Biochemist: The target is a DUF6228 family protein from Variovorax paradoxus, possibly just one domain of it: MGEFVVTSEREAKLRFHSRRYQRQGSLVSYDVTLEGHRFSATARVGNSELGTSPVVLFNQMVAEPSGWEGEKSWAALDGEMSMAATTDSLGHVNLEVNLDPRDGPPEWYVRLTMVLEVGSLEQLAAKAGAFFGQQEVRP

The starting design is a 91-residue minibinder: MKRYELTINTEDASLTRIATAEQARNPVIEIDQGADELFIHIGAPTQAEALQALADREAAGEKPPSEMSEDELAEFLAELGITMREVDDDD

Computed backbone of the complex, before any changes:
């Protein structure tokens, strides 16, 4: 299964999955699911050639394993998903994930703030790079 | 304890949440999951706007969600595009 999963210390999950490609093999969109004990939220996220992918954020975080001041962030070009990351002095990363698909009615919005260990960031960045860097292979 | 699955399905997105009837009456829901924090907003961009919408409903003489029976609440939510279905325990 082609997916990239980020799991918080409290078992909530951020899952990137269901990549869709245009005829020439460029990634067009993917689904993002936030799930926890009593909820599940999924939104389709566009992959614009004018924007960046979430891998940029994970690479920025792993470049500063001792932590950083303020917020590192990423957002989809059209705003349907965004992430912001801060650190604390105990070796944790607080990752705020927002889904705002603006698809409705009714419209909905979910914000989930996940706690990650700094020690997991290298593996997460590698998995993100693999997920977002994979080009559709035609037989 | 009775719990309900609230579902919104649209073309490019879906949201499912397990709630009590009391929680389903609140259009803005904040939940702390230990170290993780969760915030879900349905139908209104802020808590202030959600409260204003409830006040507008009261001023128009409409029954507030807090006074609805569970059947009335399910019908109210369905008109908003939210499916409410009774489920067993969340475990």
């Amino acid at each position: 299964m082609g997916e990239f999963v980020v799991t918080s210390e409290r078992e909530a999950k951020l899952r990137f999955h269901s990549r869709r490609y245009q005829r020439q093999g460029s990634l067009v969109s993917y689904d993002v699911t936030l799930e926890g004990h009593r909820f599940s939220a999924t939104a389709r996220v566009g992959n614009s050639e004018l924007g960046t992918s979430p891998v940029v954020l994970f690479n920025q975080m792993v470049a500063e394993p001792s932590g950083w001041e303020g917020e590192k962030s990423w957002a989809a070009l059209d705003g349907e998903m965004s992430m912001a990351a801060t650190t604390d002095s105990l070796g944790h990363v607080n990752l705020e994930v927002n889904l705002d698909p603006r698809d409705g009615p009714p419209e909905w919005y979910v914000r989930l703030t996940m706690v990650l260990e700094v020690g997991s960031l290298e593996q997460l960045a590698a998995k993100a790079g693999a997920f977002f860097g994979q080009q559709e292979v035609r037989p | 304890m009775k719990r309900y699955e609230l579902t919104i399905n649209t073309e490019d997105a879906s949201l499912t949440r397990i709630a009590t009837a009391e929680q389903a009456r609140n259009p803005v829901i904040e939940i702390d999951q230990g170290a993780d924090e969760l915030f879900i907003h349905i139908g209104a961009p802020t808590q202030a706007e959600a409260l204003q919408a409830l006040a507008d409903r009261e001023a128009a003489g409409e029954k507030p969600p807090s006074e609805m029976s569970e059947d009335e609440l399910a019908e109210f939510l369905a008109e908003l595009g939210i499916t409410m279905r009774e489920v067993d325990d969340d475990d």

Where is the site?

Structural biologist: It covers two target strands, Phe39 to Arg44 and Trp108 to Val115, and nearby loops, including those around Arg10 and Asp103. Every structure and every effect on binding here is computed rather than measured. Each mutant is compared with the template, the best design so far. Residues are the binder's unless I assign them to the target.

Biochemist: What does Ala13→Ser/Ala19→Val/Phe39→Glu do?

Structural biologist: None of the original three holds a steady contact. The modelled interface improves, and this becomes the template. Ser13, in strand 2, nestles against target Ala43, Pro101 and Trp108, hydrogen-bonding to the target's Asp103 and Trp108. Glu39, in strand 4, pairs backbones with target Arg111 and forms a salt bridge to it. Val19 makes no lasting contact, so the two polar residues are the likelier contributors.

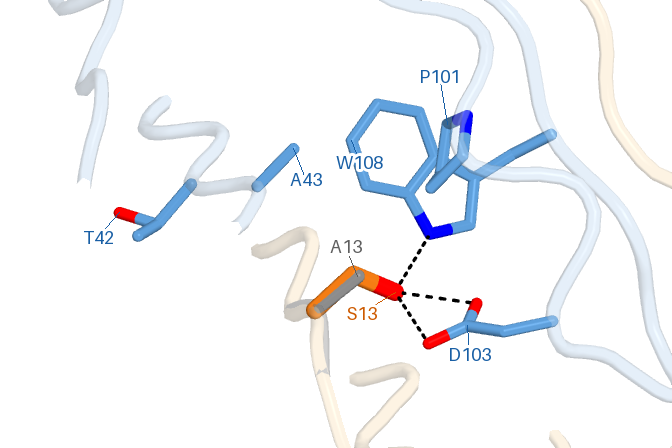
Ala13→Ser near target Ala43, Pro101, Asp103 and Trp108, with the old side chain gray, the new one orange and target residues blue. These views use one predicted model apiece and draw its polar contacts as dashes; only those that persist from model to model count as bonds in the text.

Biochemist: And Ile18→Thr/Glu37→Pro/Leu38→Phe?

Structural biologist: Ile18 lies against target Arg38 and bonds to its backbone, Glu37 pairs with target Thr113, and Leu38 touches target Phe39 and Leu112. Predicted binding is stronger, so all three carry forward. Both backbone bonds survive, Phe38 also reaches target His37, and Asp36 gains hydrogen bonds to the backbone of target Glu11 and Ala12. The ring may fill its space better while proline steadies the loop.

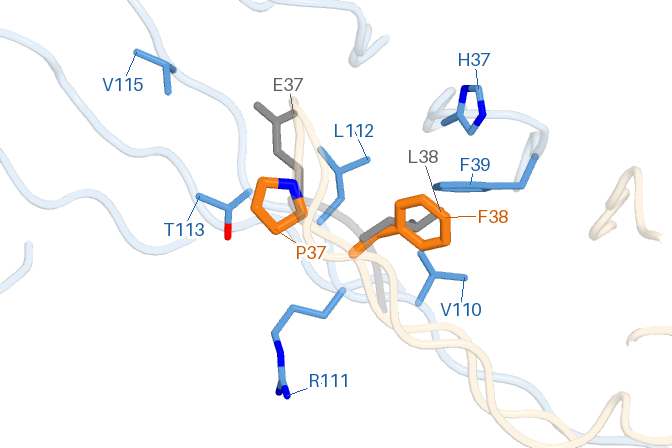
Leu38→Phe and Glu37→Pro with target His37, Phe39, Leu112 and Thr113.

Biochemist: How about Ile8→Leu/Glu39→Gly?

Structural biologist: Ile8, in strand 1, rests on target Pro106 and Trp108, and Glu39 holds target Arg111. The modelled interface deteriorates sharply. Leu8 keeps only the tryptophan, Gly39 loses both salt bridge and backbone pairing, and the binder shifts, costing Asp36 hydrogen bonds. Flexible glycine probably loosens the strand.

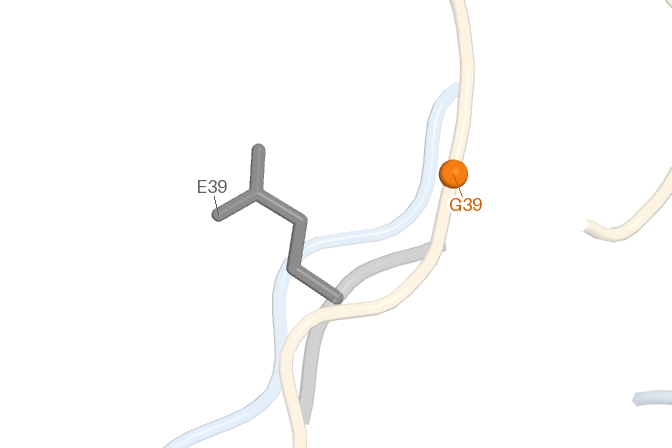
Glu39→Gly with the two binders overlaid and no target residue close enough to draw.

Biochemist: What happens with Ser13→Arg/Asp36→Ser?

Structural biologist: Ser13 bonds to target Asp103 and Trp108, while Asp36, in a loop, bonds to target Ser8, Glu11 and Ala12. Predicted binding is much weaker. Arg13 forms a salt bridge with target Asp103 but loses target Ala43, and Ser36 only grazes target Arg10. One new charge pair apparently cannot replace two well-fitted polar residues.

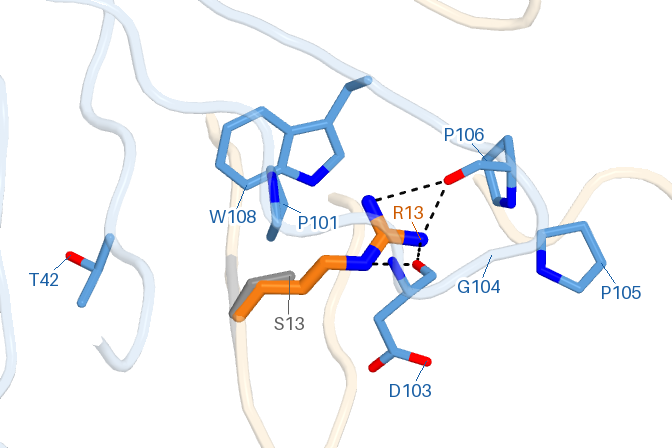
Ser13→Arg beside target Pro101, Asp103, Pro106 and Trp108.

Biochemist: Take Arg17→Val/Ile29→Val/His41→Phe.

Structural biologist: Arg17 skims target Arg38 and Phe39, Ile29 has no stable contact, and His41 both pairs with and leans on target Tyr109. Here the modelled interface deteriorates. Phe41 keeps those contacts and Val17 meets target Phe39, but the binder moves and Ile42 leaves target Pro106. Which mutation causes that is unclear.

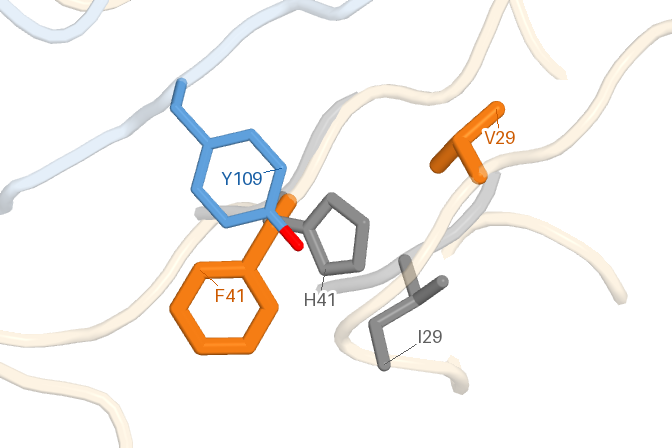
His41→Phe and Ile29→Val, shown with target Tyr109.

Biochemist: What about Asp12→Tyr/Pro37→Ser/Glu39→Asp?

Structural biologist: Asp12, in a loop, forms a salt bridge with target Arg44, though it sits near the like-charged target Asp103. Pro37 and Glu39 pair with target Thr113 and Arg111. The mutant has weaker predicted binding. Tyr12 gives up its salt bridge, whereas Asp39 keeps one. Asp36 loses its bonds to the target backbone, perhaps because the neighboring loop residue is now more flexible.

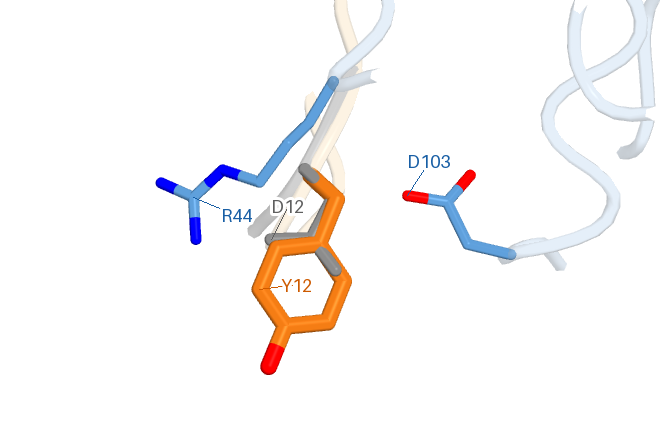
Asp12→Tyr with target Arg44 and Asp103.

Biochemist: And Pro37→Glu/His41→Phe/Ile42→Leu?

Structural biologist: Their respective partners are target Thr113, Tyr109 and Pro106. Predicted binding weakens. Positions 37 and 41 keep their backbone bonds, but Leu42 leaves the target proline and merely brushes target Glu107 and Trp108. Isoleucine's branching may suit this strand position better, although the other mutations could contribute.

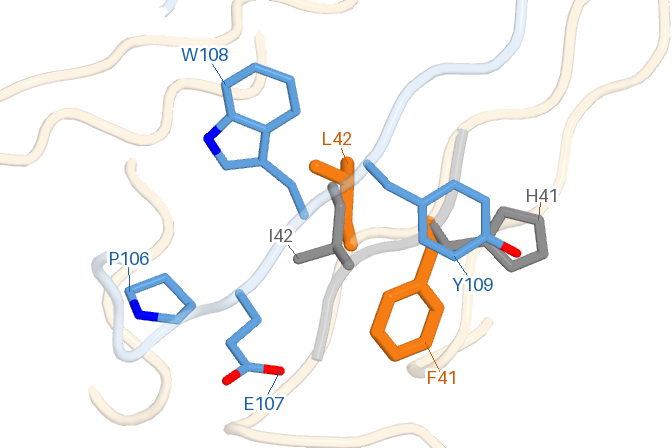
His41→Phe and Ile42→Leu near target Pro106, Glu107, Trp108 and Tyr109.

Biochemist: How does Phe38→Leu/Asp91→Glu fare?

Structural biologist: Phe38 touches target His37, Phe39 and Leu112, and the terminal Asp91 forms a salt bridge with target Arg38. The modelled interface deteriorates. Leu38 no longer reaches the histidine, and Glu91 finds no steady partner. That fits a preference for a ring at 38, but the lost salt bridge could matter too.

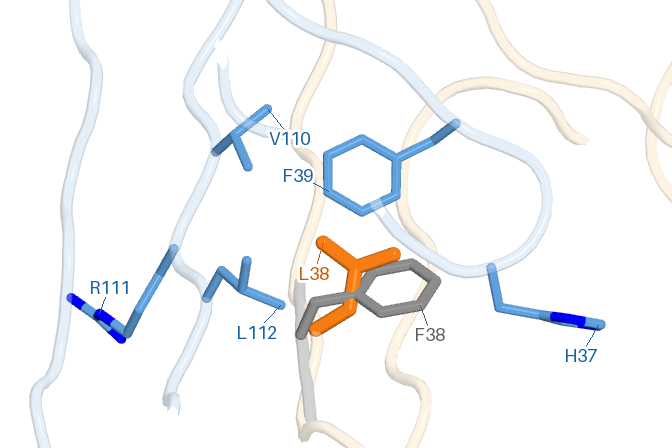
Phe38→Leu among target His37, Phe39 and Leu112.

Biochemist: What of Arg3→Lys/Ser13→Arg/Pro37→Arg?

Structural biologist: Arg3 lies against the like-charged target Arg38, Ser13 is tucked beside target Ala43, and Pro37 pairs with target Thr113. Predicted binding drops steeply. Lys3 loses contact, and Arg37 keeps the backbone bond. Arg13 again forfeits target Ala43 and the hydrogen bond to target Trp108, while Thr10 parts from target Asp103. Arginine seems too long for position 13.

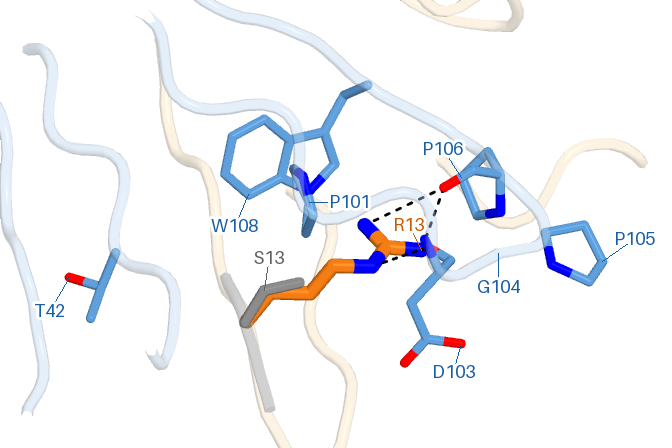
Ser13→Arg with target Pro101, Asp103, Pro106 and Trp108.

Biochemist: Consider Ile8→Met/Glu39→Leu/Ile42→Met.

Structural biologist: Both isoleucines contact target Pro106, and Glu39 grips target Arg111. The result is much weaker predicted binding. Met8 retains its packing and adds target Glu107, but Met42 hardly reaches the target. Leu39 loses the salt bridge and strand pairing, and Asp36 loses hydrogen bonds. A hydrocarbon side chain is probably a poor partner for that arginine.

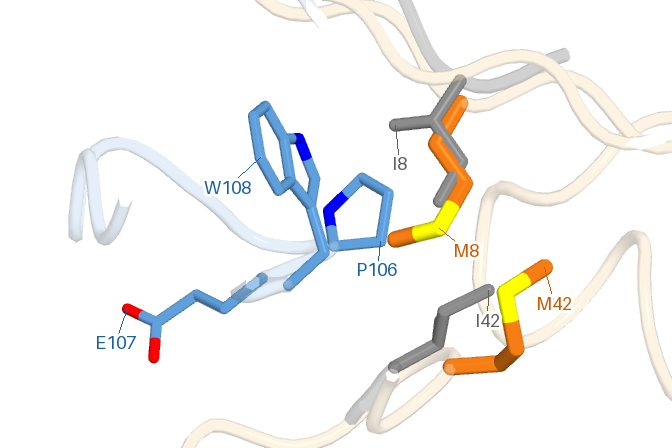
Ile8→Met and Ile42→Met near target Pro106, Glu107 and Trp108.

Biochemist: And Ser14→Trp/Glu39→Asn?

Structural biologist: Ser14 pairs backbones with target Thr42, and Glu39 has its two links to target Arg111. The modelled interface deteriorates. Both backbone bonds remain, but Trp14 adds no packing and neutral Asn39 cannot form the salt bridge. That suggests the charge itself is useful, though tryptophan may carry its own cost.

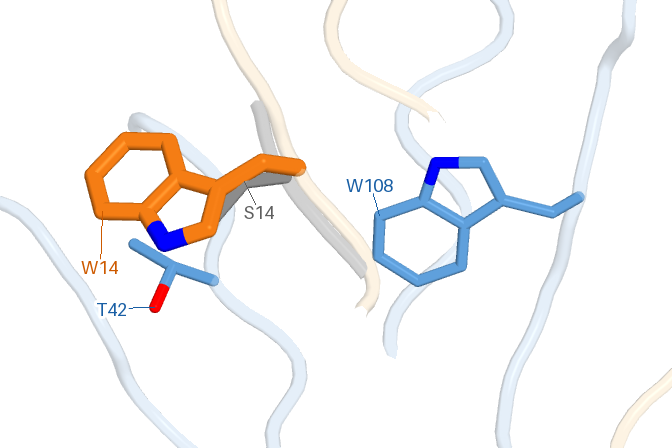
Ser14→Trp beside target Thr42 and Trp108.

Biochemist: What comes of Ile8→Ser/Ala35→Ile/Pro37→Ala?

Structural biologist: Ile8 covers target Pro106 and Trp108, Ala35 touches target Arg10, and Pro37 bonds to target Thr113. Binding is predicted to be weaker. Ile35 adds target Val115 and Ala37 keeps its bond, but Ser8 loses the tryptophan. The extra packing probably fails to offset the lost hydrophobic contact or proline's stiffness.

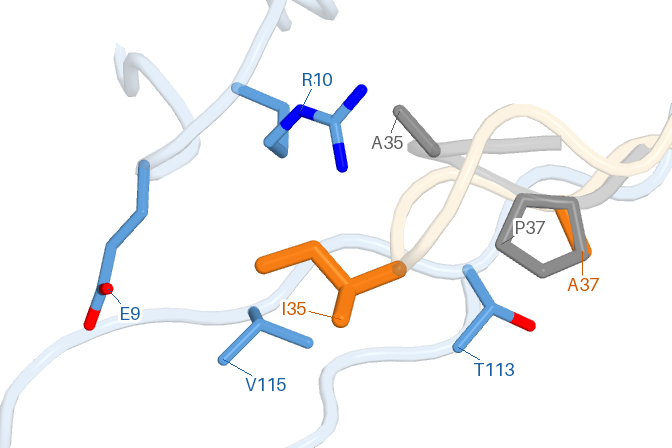
Pro37→Ala and Ala35→Ile with target Arg10, Thr113 and Val115.

Biochemist: How about Phe38→Tyr/His41→Val?

Structural biologist: Phe38 sits against target His37, Phe39 and Leu112, and His41 against target Tyr109. The modelled interface improves, making this the template. Both new residues keep those partners, and Glu39 now packs against and hydrogen-bonds to target Tyr109. Valine favors strands and may leave the glutamate more room, but its effect cannot be separated from the tyrosine's.

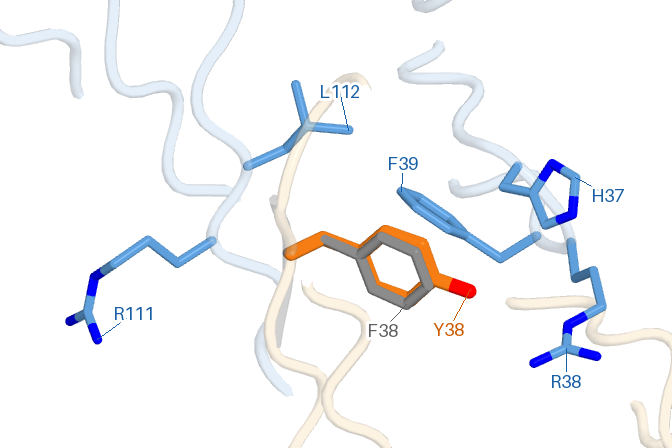
Phe38→Tyr among target His37, Phe39 and Leu112.

Biochemist: And Tyr38→Gln/Ile40→Val/Ile42→Thr?

Structural biologist: These lie along one face of strand 4, with Tyr38 on target His37, Phe39 and Leu112, Ile40 on target Phe39 and Val110, and Ile42 on target Pro106. Predicted binding is far weaker. No reliable placement emerges, so I cannot describe new contacts. Making all three smaller or more polar plausibly removes too much hydrophobic surface.

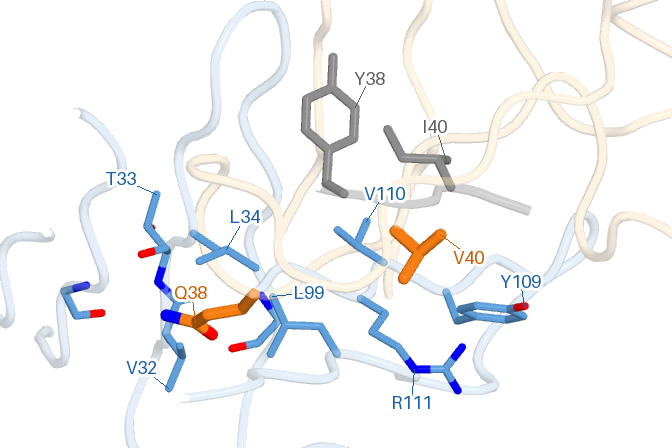
Tyr38→Gln and Ile40→Val overlaid on the template's pose, with target residues including Tyr109, Val110 and Arg111.

Biochemist: What does Leu15→Phe/Glu39→Tyr do?

Structural biologist: Leu15, in strand 2, fits against target Ala41 and Trp108, while Glu39 engages target Tyr109 and Arg111. The modelled interface deteriorates severely, and the binder's position is too uncertain to read contacts from. Phenylalanine may crowd the leucine's space, and tyrosine lacks the charge for a salt bridge.

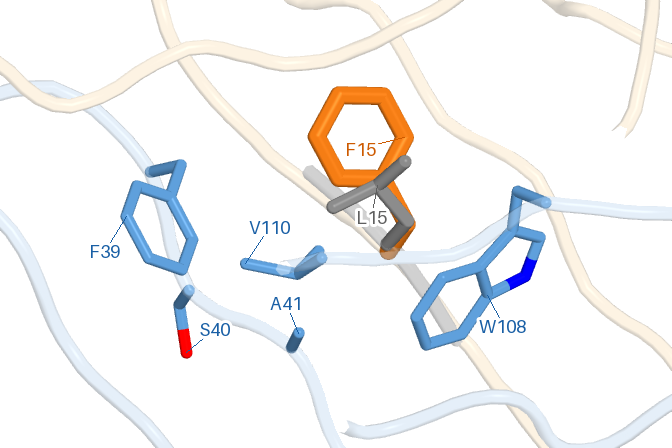
Leu15→Phe overlaid on the template's pose, near target Phe39, Ala41, Trp108 and Val110.

Biochemist: Take Arg17→Tyr/Val41→Gly.

Structural biologist: Arg17 only grazes the target, and Val41 pairs with and rests on target Tyr109. Predicted binding weakens. Tyr17 gains target Phe39, but Gly41 keeps just the backbone bond, and its neighbors Ile40 and Ile42 lose target Val110 and Pro106. Glycine probably makes the strand too flexible to hold them in place.

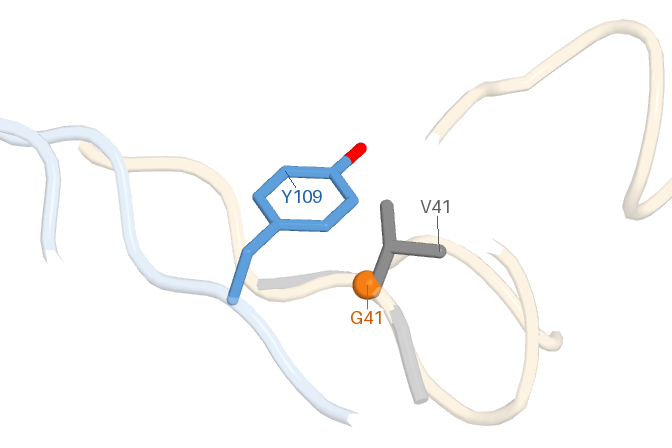
Val41→Gly beside target Tyr109.

Biochemist: What about Ile8→Met/Ser13→Ile/Leu15→Ala?

Structural biologist: All three originals touch target Trp108, and Ser13 also bonds to target Asp103. Predicted binding falls a long way. The binder docks differently, with all three replacements on target Phe39 instead. Losing serine's hydroxyl and leucine's bulk may undo the fit around the tryptophan.

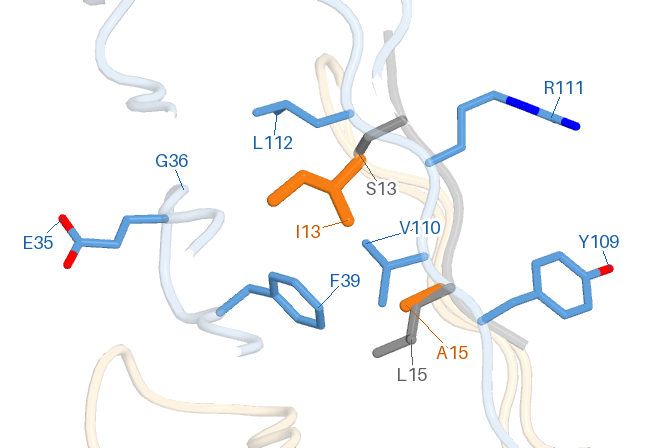
Ser13→Ile and Leu15→Ala with the two binders overlaid, near target Gly36, Phe39, Val110 and Leu112.

Biochemist: And Thr10→Tyr/Gln23→Tyr/Val41→Ile?

Structural biologist: Thr10, in strand 1, hydrogen-bonds to target Asp103. Gln23, in a helix, has no steady contact, and Val41 lies on target Tyr109. The modelled interface deteriorates greatly. Tyr23 still has no partner and Ile41 keeps valine's contacts. Tyr10 bonds to the backbone of target Pro105 and Pro106 instead, while Ile8 loses target Pro106 and Asp12 its bond to target Asp103. The large ring may disturb the fit along this loop.

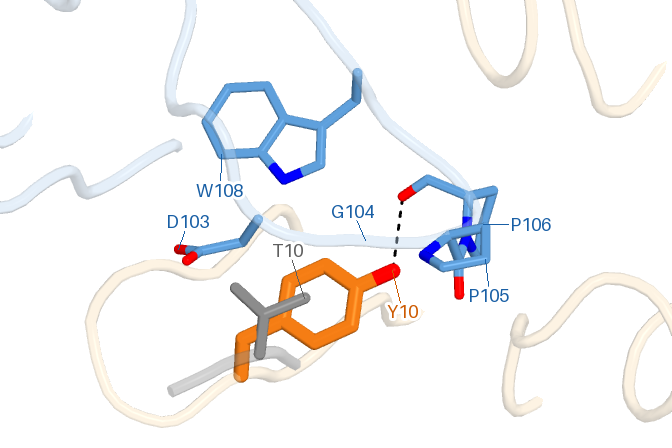
Thr10→Tyr against target Asp103, Gly104, Pro105 and Pro106.

Biochemist: What happens with Glu39→Pro/Gly81→Leu?

Structural biologist: Glu39 holds target Tyr109 and Arg111, and Gly81, in a loop, scarcely meets target Pro106. Much weaker binding is predicted. Leu81 packs against target Pro105 and Pro106, but Pro39 loses the pairing and salt bridge, the binder shifts, and Asp36 sheds hydrogen bonds. Proline has neither a charge nor a backbone NH, which likely explains the lost links.

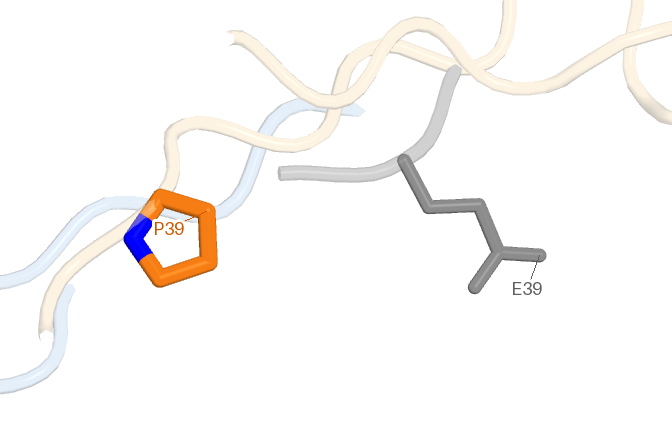
Glu39→Pro with the two binders overlaid and no target residue near enough to draw.

Biochemist: Which design comes out best overall?

Structural biologist: The one carrying Ala13→Ser/Ile18→Thr/Ala19→Val/Glu37→Pro/Leu38→Tyr/Phe39→Glu/His41→Val. Its interface is confidently modelled, and its predicted binding is far stronger than the starting design's.

Its sequence is: MKRYELTINTEDSSLTRTVTAEQARNPVIEIDQGADPYEIVIGAPTQAEALQALADREAAGEKPPSEMSEDELAEFLAELGITMREVDDDD

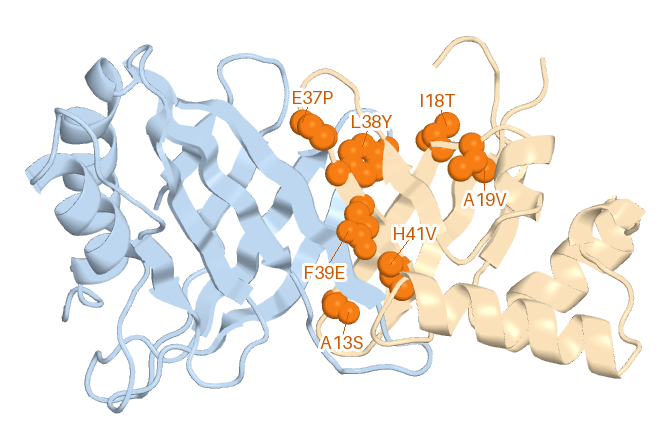
The whole final complex, with the target pale blue, the binder pale orange and side chains that differ from the start as orange spheres.

Biochemist: So what does this target want from a binder?

Structural biologist: The predictions favor backbone pairing along two target strands. Binder residues 12, 14, 16 and 18 pair with target Arg44, Thr42, Ser40 and Arg38, while 37, 39, 41 and 43 pair with target Thr113, Arg111, Tyr109 and Glu107.

Hydrophobic packing comes from Ile8 and Leu15 around target Trp108, an aromatic ring at 38 and Ile40 against target Phe39, and Ile42 on target Pro106. Small polar residues at 10 and 13 suit target Asp103. Acidic side chains fit at 12 for target Arg44, at 36 for the target loop from Ser8 to Ala12, and at 39, preferably glutamate, for target Arg111. Proline at 37 and valine at 41 complete the favored pattern.

Because the mutations come in groups, each single preference is an inference. Still, the predictions argue against bulk at 10 or 13, uncharged residues at 39, glycine or proline within strand 4, and trimming the hydrophobic side chains that face the target.